Editing a minibinder against a low molecular weight phosphatase

The target was a low molecular weight phosphatase family protein from Actinomycetes. Its site consisted mostly of loops, bordered by helices, and mixed charged side chains with nonpolar and aromatic ones.

Target sequence: MFELLTVCTGNICRSPLAELLLRERLKPLPANVSSAGTRGLRDATMTPEAVQIAVASGVASAEAQAHRSRSLTEAQLLSPDLILTMTRDHRREVVELAPSRTRVTFTIREFARIAAQVPDDEVRRVTGEAGPDAAARVRAIAGLVGSYRGLAATPVVPEDEDVIDPYGRSMRTYELAAAQLIPAVDAVVRTLRLGLADPR

Starting minibinder, 87 residues: MSRRDKRRLKKLLKKLMQFFSDKGNLEGWHLGYDIERHVDKGGAEDIDEILKLLERLKGKVDEEDKERVKEVFKKLRREIKKVRRRR

Here is the predicted structure of the unmutated complex.
């Protein structure tokens, strides 16, 4: 079992979409995926537009509609093996709330960009050294990706580390947010599958 | 509006948005979100709109809670007016 946390503002658009996609696309790996909002509403459902995108992306309608929003707390930050925020502002807020969690906290697009530059053999090496425990392997991957922050090519613009905020906007803006988010989700999934692959 | 101004305003606004969320006051939360978007833009027109929306947001606070949030509203209004004076 390993734990992922996704973070956005209200926990009704971006972070629950990321949560649902990660949970679906990491199967059958033993992932425990959750989400929260830095200004999270209490017990709200996903926006209809975010549900539409989740369903179009292969998530069961019932699962998308079951989401209930929550506010991010320091306690929620203590256990995840990897914390993936939707924006740089969210990353800053997470680190300010729980400075000890910096090494496992990335924007999801930052993670994707850096992971693409990490050799597959390095991922296999650090996870092999971490042993058979899935959580330990995920934390080793986070450490490896973090060690490449200073070495990896920087984005053309800083905003390329963010997923656009679609809340209160058109379906077109939601589609743009999905176009930014989904490739980043896929990069996370690829990297975790690589590091959690057992010769057995 | 400078990056430092935006960060300061958003910190105060975060306190108000958390208060409205904790009370289940969706109208207050939505108005807070709208104000934050204007802060992010930071133009002259946005500053005037922020002041208008802030007064509407104040009106969403239940009578019993007004004293609890009074200082946060006071600080936020003061900071916004300082930004407006500098243009």
């Amino acid at each position: 079992m390993f734990e992922l946390l996704t973070v956005c503002t209200g926990n009704i658009c971006r972070s629950p979409l990321a949560e649902l996609l990660l949970r679906e696309r990491l199967k059958p790996l033993p992932a425990n995926v959750s989400s929260a909002g830095t200004r999270g509403l209490r017990d709200a459902t996903m926006t209809p537009e975010a549900v539409q995108i989740a369903v179009a992306s292969g998530v069961a309608s019932a699962e998308a509609q079951a989401h209930r929003s929550r506010s991010l707390t320091e306690a929620q930050l203590l256990s995840p093996d990897l914390i993936l925020t939707m924006t740089r502002d969210h990353r800053r807020e997470v680190v300010e709330l729980a400075p000890s969690r910096t090494r496992v906290t990335f924007t999801i697009r930052e993670f994707a960009r850096i992971a693409a530059q990490v050799p597959d053999d390095e991922v296999r090496r650090v996870t092999g050294e971490a042993g058979p425990d899935a959580a330990a392997r995920v934390r080793a991957i986070a450490g490896l990706v973090g060690s490449y922050r200073g070495l990896a090519a920087t984005p053309v613009v800083p905003e390329d580390e963010d997923v656009i905020d679609p809340y209160g906007r058109s379906m077109r803006t939601y589609e743009l947010a999905a176009a930014q988010l989904i490739p980043a989700v896929d990069a996370v999934v690829r990297t975790l599958r690589l590091g959690l692959a057992d010769p057995r | 509006m400078s990056r430092r101004d935006k960060r300061r305003l958003k910190k105060l606004l975060k306190k108000l948005m958390q208060f409205f969320s904790d009370k289940g006051n969706l109208e207050g939360w939505h108005l807070g979100y709208d104000i934050e978007r204007h802060v992010d833009k930071g133009g002259a027109e946005d500053i005037d709109e922020i002041l208008k929306l802030l007064e509407r947001l104040k009106g969403k606070v239940d009578e019993e809670d007004k004293e609890r949030v009074k200082e946060v509203f006071k600080k936020l209004r003061r900071e916004i007016k300082k930004v407006r004076r500098r243009r």

All structures and binding outcomes described here were computed, not measured. Each variant was made by editing the binder that was the running best at the time, and was compared with it.

1. Tyr33Ile was predicted to diminish binding. In the binder's second helix, Tyr33 had rested against target Thr9, Asp165 and Tyr167 and formed a hydrogen bond with Asp165. The variant could not be placed reliably on the target, so its contacts were unknown. Isoleucine lacks the reach, ring and hydroxyl of tyrosine, any of which may have mattered. The starting design remained the running best.

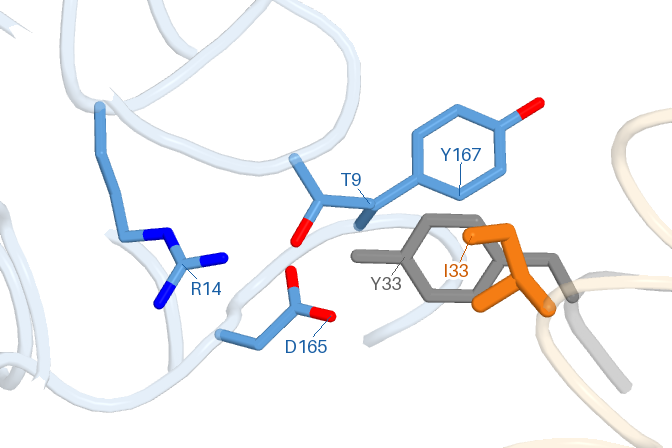
Tyr33Ile, with the old side chain in gray, the new one in orange, and target Thr9, Arg14, Asp165 and Tyr167 in blue. In every panel, a dashed line is a polar contact in that particular model; some don't hold up in repeat predictions, and the text doesn't count them.

2. With Leu26Tyr and Trp29Val, the modelled interaction got much weaker. In the second helix, binder Leu26 had touched target Leu41, while binder Trp29 had lain against target Gly10, Leu41 and Tyr167 and hydrogen-bonded to the backbone of target Arg39. No dependable bound arrangement emerged. Valine can neither cover the surface an indole covers nor donate its hydrogen bond, though the larger residue at position 26 may also have contributed. Both edits were dropped.

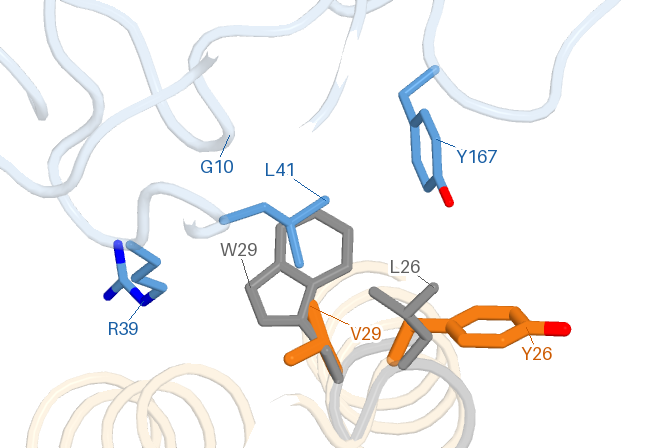
Trp29Val and Leu26Tyr laid onto the earlier pose, with target Gly10, Arg39, Leu41 and Tyr167.

3. His30Tyr and Arg37His, both in the second helix, were together expected to hurt badly. Binder His30 had leaned on and hydrogen-bonded to target Tyr167. Binder Arg37 had made a salt bridge to target Asp165 and a hydrogen bond to the backbone of target Tyr167, despite the nearby positive charge of target Arg169. The variant's placement was uncertain. A shorter, mostly neutral histidine probably could not keep that bridge, but the edits were not separated, and neither was kept.

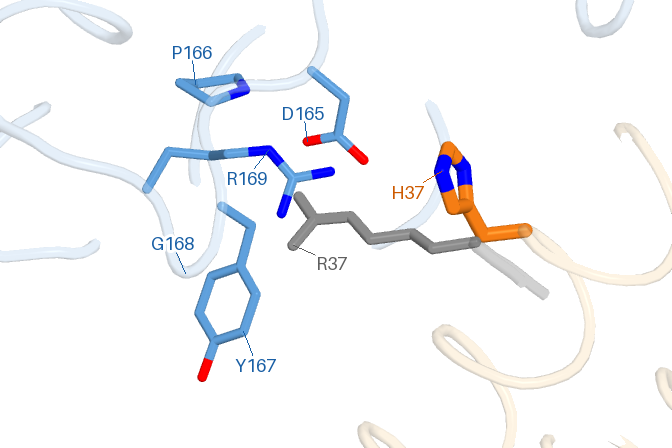
Arg37His beside target Asp165, Tyr167 and Arg169.

4. The pairing of Met17Arg with Tyr33Phe was predicted to be highly damaging. Binder Met17, in the first helix, had lain against target Arg39, so an arginine there would plausibly bring like charges together. Phenylalanine kept the ring at position 33 but removed the hydroxyl available to target Asp165. With no reliable model of the complex, either explanation remained possible, and the running best stood.

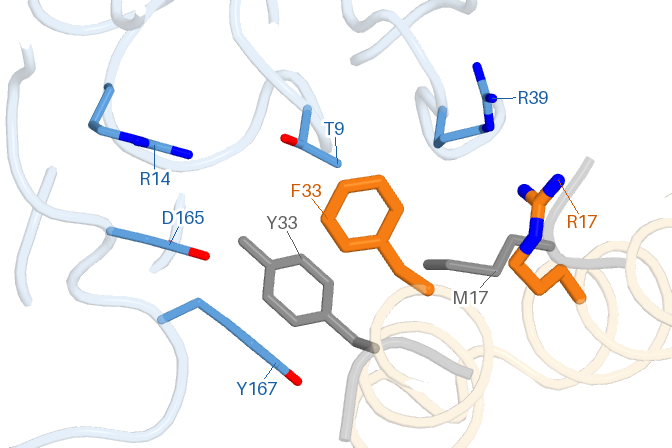
Tyr33Phe and Met17Arg with target Thr9, Arg14, Arg39, Asp165 and Tyr167.

5. Asp40Asn was predicted to boost binding. Binder Asp40, in the second helix, had held no steady contact with the target, whereas the asparagine just grazed target Asp89. Elsewhere, binder Arg7 no longer sat close to the like charge of target Arg92. Exchanging a carboxylate for a neutral amide of similar size probably eased repulsion near target Asp89. This variant became the running best.

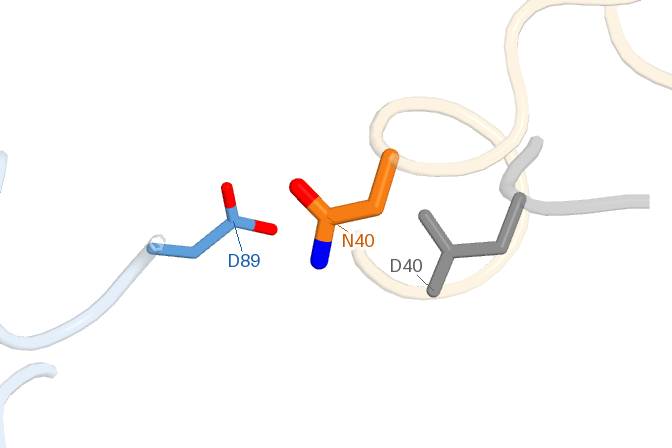
Asp40Asn next to target Asp89.

6. After Gln18Met and Glu36Asp, predicted affinity rose. Binder position 18, in the first helix, gave up a hydrogen bond to target Ser71 and had no steady contact in this model. In the second helix, binder Glu36 had lain along target Arg39 and formed a salt bridge with it, but also sat near the negative charge of target Glu93. The shorter aspartate kept the bridge without the packing or that close approach, which may have been a useful trade. Binder Lys10 gained contact with target Glu93 while nearing the like charge of target Arg39. Neither edit could be credited alone, and both were carried forward.

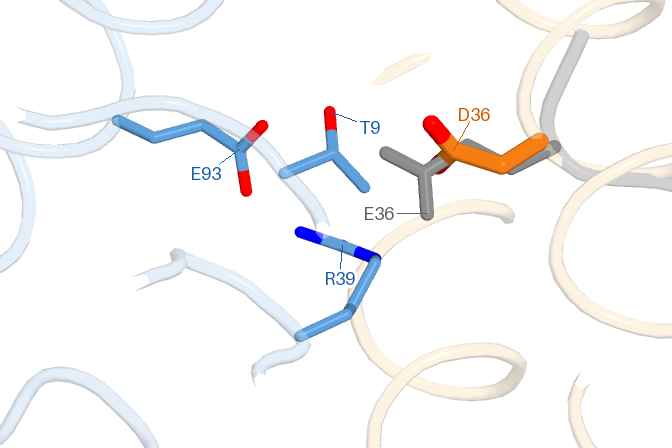
Glu36Asp with target Thr9, Arg39 and Glu93.

7. Lys14Leu combined with Asp34Met made the modelled interaction stronger. In the first helix, binder Leu14 lay against target Arg39 as the lysine had, but without a positive charge. In the second, binder Met34 reached target Tyr167, where the aspartate had made no lasting contact. Binder Asp36 also settled against target Arg39. Nonpolar side chains plausibly suited the arginine's hydrocarbon stem and the tyrosine's ring, although their separate shares were unknown. Both edits entered the running best.

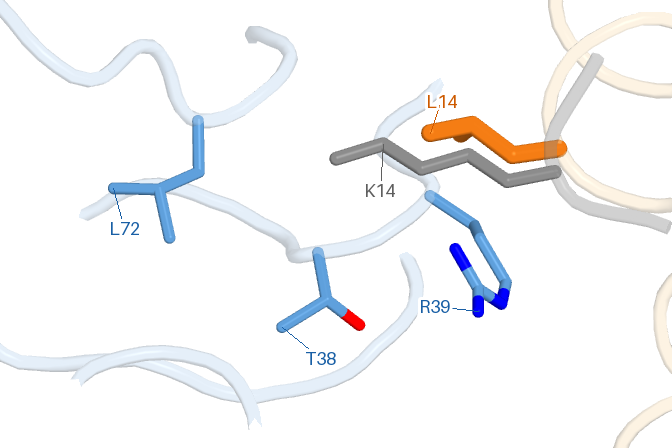
Lys14Leu with target Thr38, Arg39 and Leu72.

8. Arg84Lys left predicted affinity essentially unchanged. This position lay in the binder's fourth helix, and neither side chain made steady contact with the target. An exchange that preserved charge away from the interface presumably had little to disturb. The edit was not carried forward.

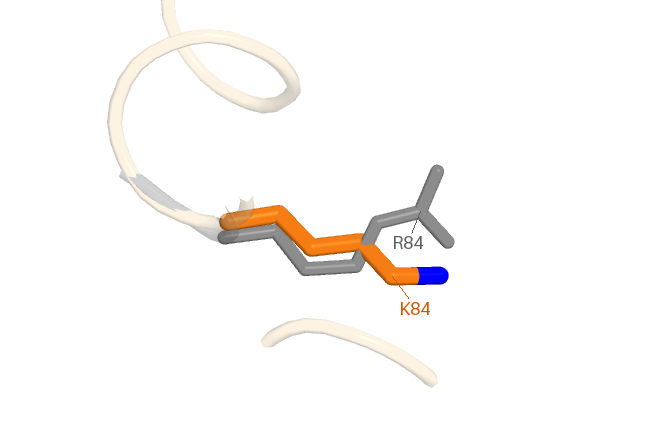
Arg84Lys, with no target residue close enough to be drawn.

9. With Asp22Gln and Asp36Glu, predicted affinity fell sharply. Binder Asp22, in the first helix, had formed a salt bridge with target Arg42, and glutamine made no steady contact in its place. Binder Glu36 still engaged target Arg39 but again approached target Glu93. Binder Arg3 and Lys10 lost their packing against target Arg92 and Arg39, respectively. New contacts from binder Met18 to target Ser71 and from binder Ser21 to the backbone of target Gly40 evidently did not compensate. The lost bridge and renewed repulsion were both plausible causes, and the pair was discarded.

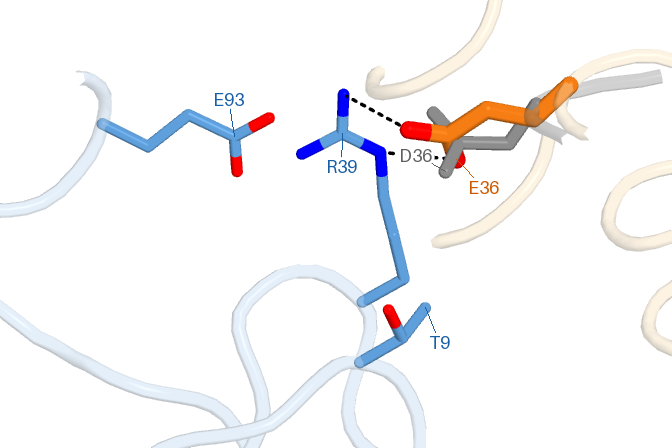
Asp36Glu with target Thr9, Arg39 and Glu93.

10. Met18Ile with Tyr33Glu was predicted to diminish binding greatly. In the running best, binder Met18 touched target Arg39, and binder Tyr33 retained its contacts with target Thr9, Asp165 and Tyr167. The variant had no trustworthy placement. Glutamate removed the ring and would have put a negative charge near target Asp165, a likely penalty, though the branched isoleucine could have added to it. Neither edit was kept.

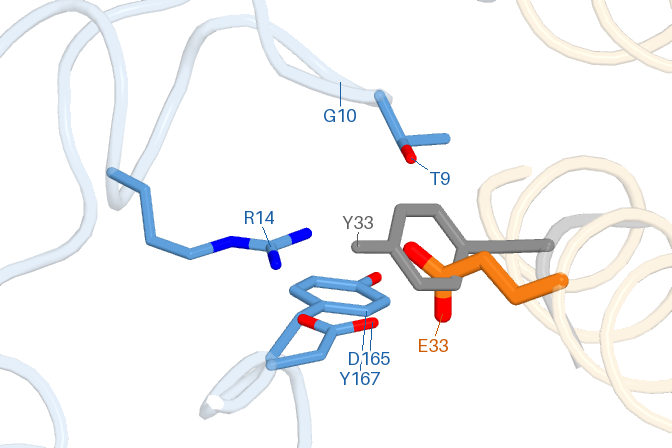
Tyr33Glu laid onto the earlier pose, with target Thr9, Arg14, Asp165 and Tyr167.

11. Glu27Ala made the modelled interaction much weaker. Neither side chain at this second-helix position contacted the target steadily, so direct contacts did not explain the result. The binder nevertheless shifted, losing the salt bridge from its Asp22 to target Arg42 and the packing of its Trp29 and Asp36 against target Ile12 and Arg39, respectively. The glutamate may have supported the binder's shape or orientation indirectly, and it was retained.

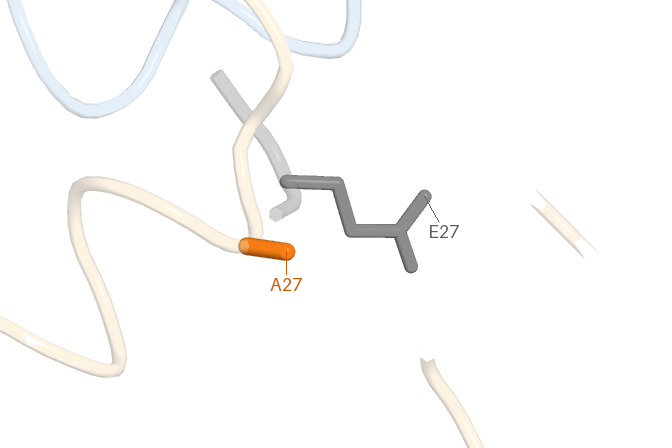
Glu27Ala with the old binder laid onto the new pose and no target residue near enough to be drawn.

12. Asn40Asp was expected to hurt considerably. Binder Asn40 had rested against target Asp89, and restoring aspartate put two negative charges close together. Packing was also lost between binder Lys10 and target Glu93, and between binder Asp36 and target Arg39. This reversal agreed with variant 5 and strengthened the inference that an acid was unwelcome here. Asparagine stayed.

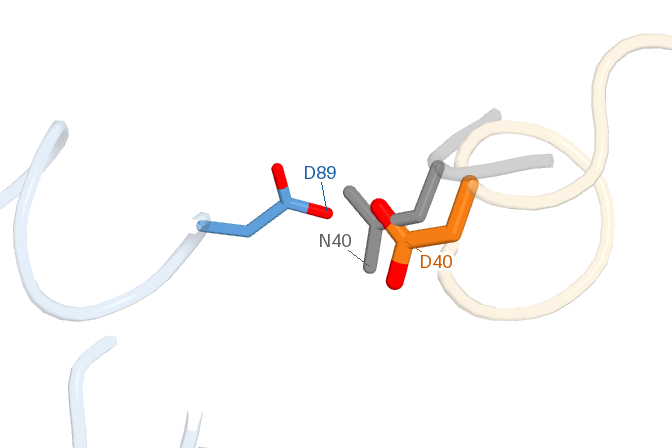
Asn40Asp next to target Asp89.

13. His30Lys was predicted to be tolerated, with no clear gain or loss. The binder's lysine still lay against target Tyr167 but lacked the histidine's hydrogen bond to it. This suggested that the bond was dispensable when a lysine chain supplied the packing. The running best kept His30.

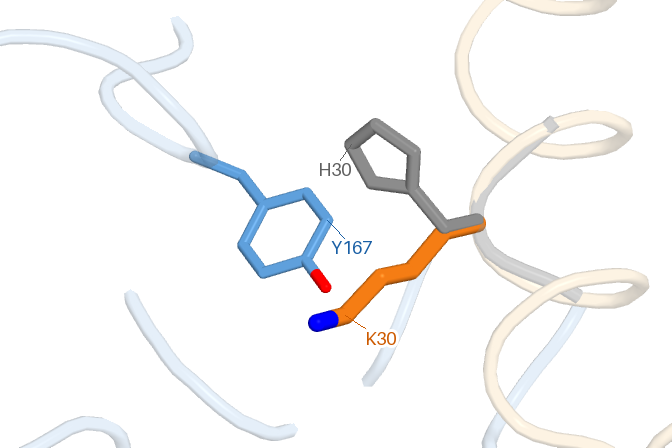
His30Lys beside target Tyr167.

14. Ser21Leu and His30Phe together caused a large fall in predicted affinity. Binder Ser21, in the first helix, had hydrogen-bonded to the backbone of target Arg42, and binder His30 to target Tyr167. The variant's bound arrangement was unresolved. Since lysine had been tolerated without the bond at position 30, a bulky leucine crowding the target loop was a reasonable suspect, but a poorly fitting phenylalanine could not be excluded. Both edits were set aside.

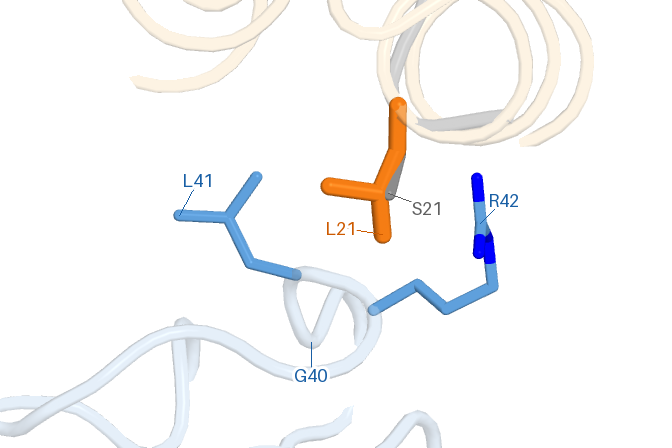
Ser21Leu laid onto the earlier pose, with target Gly40, Leu41 and Arg42.

15. Tyr33Gln plus Arg37Asn was predicted to be severely damaging. Both original binder residues had engaged target Asp165 and Tyr167, and no reliable contacts could be assigned to their replacements. The amides could still form hydrogen bonds in principle, but probably lacked the reach, aromatic surface and positive charge that suited this loop. The running best was unchanged.

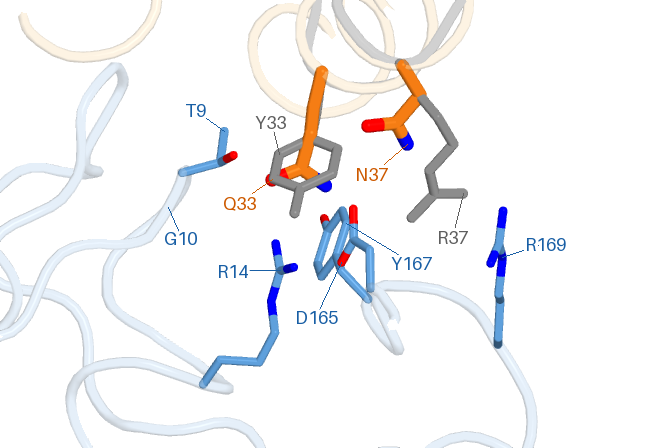
Tyr33Gln and Arg37Asn laid onto the earlier pose, with target Thr9, Asp165, Tyr167 and Arg169.

16. With Asp36Leu, the modelled interaction got far weaker. The binder's leucine still touched target Arg39 but could not form the aspartate's salt bridge. Binder Arg3 also came away from target Arg92, and binder Lys10 from target Arg39. Nonpolar contact alone appeared insufficient at position 36, so aspartate was retained.

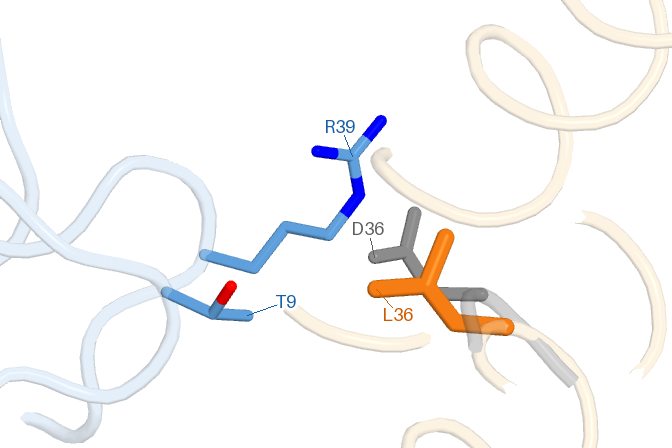
Asp36Leu with target Thr9 and Arg39.

17. Leu14Phe with His30Asp was expected to hurt. Binder Phe14 still lay against target Arg39, and binder Asp30 kept both packing and a hydrogen bond with target Tyr167, so the edited residues' own contacts did not explain the decline. Binder Lys10 and Asp36, however, lost their packing against target Arg39. The larger ring may have disturbed that cluster, although the added negative charge could also have mattered. Neither edit was adopted.

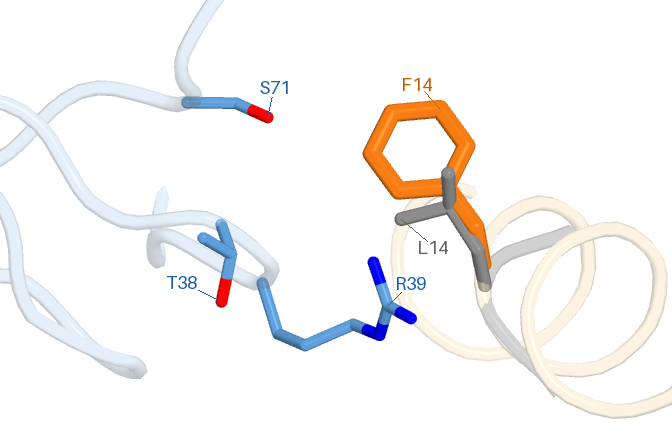
Leu14Phe with target Thr38, Arg39 and Ser71.

The overall best was variant 7, which carried Lys14Leu, Gln18Met, Asp34Met, Glu36Asp and Asp40Asn. Its predicted binding was far stronger than that of the starting design, and its interface was modelled with confidence.

Final sequence: MSRRDKRRLKKLLLKLMMFFSDKGNLEGWHLGYMIDRHVNKGGAEDIDEILKLLERLKGKVDEEDKERVKEVFKKLRREIKKVRRRR

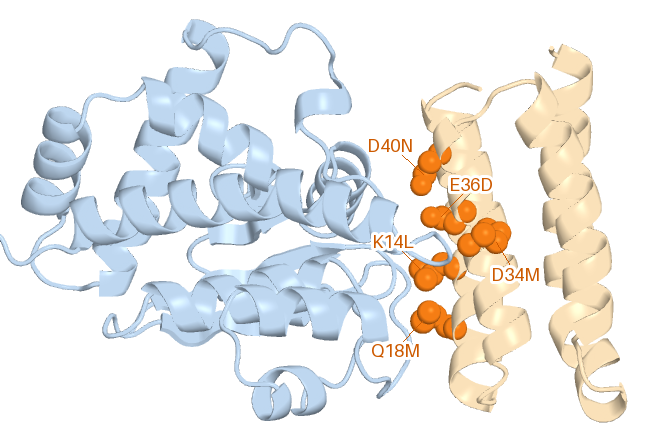
The final complex, with the target in pale blue, the binder in pale orange and side chains that differ from the start as orange spheres.

The predictions favored a binder whose first two helices surrounded target Arg39 and covered the loop bearing target Asp165 and Tyr167. Around Arg39, the binder's nonpolar Leu14, Met17 and Met18 supplied packing, while its Asp36 supplied a short acidic partner. Its Lys10 paired with target Glu93, and its small polar Ser21 and acidic Asp22 held the backbone and side chain of target Arg42. Around target Tyr167, the favored binder presented aromatic Trp29 and Tyr33, nonpolar Met34, and histidine or lysine at position 30, with its Arg37 bridging to target Asp165 and its Leu26 against target Leu41. A neutral amide suited binder position 40, opposite target Asp89.

The clearest things to avoid, each predicted from a single edit, were isoleucine in place of binder Tyr33, leucine in place of Asp36, aspartate at position 40, and alanine in place of Glu27, even though that glutamate made no steady target contact. Paired edits argued less directly against shrinking binder Trp29 or Arg37, enlarging Ser21, neutralizing Asp22, or adding a positive charge at position 17.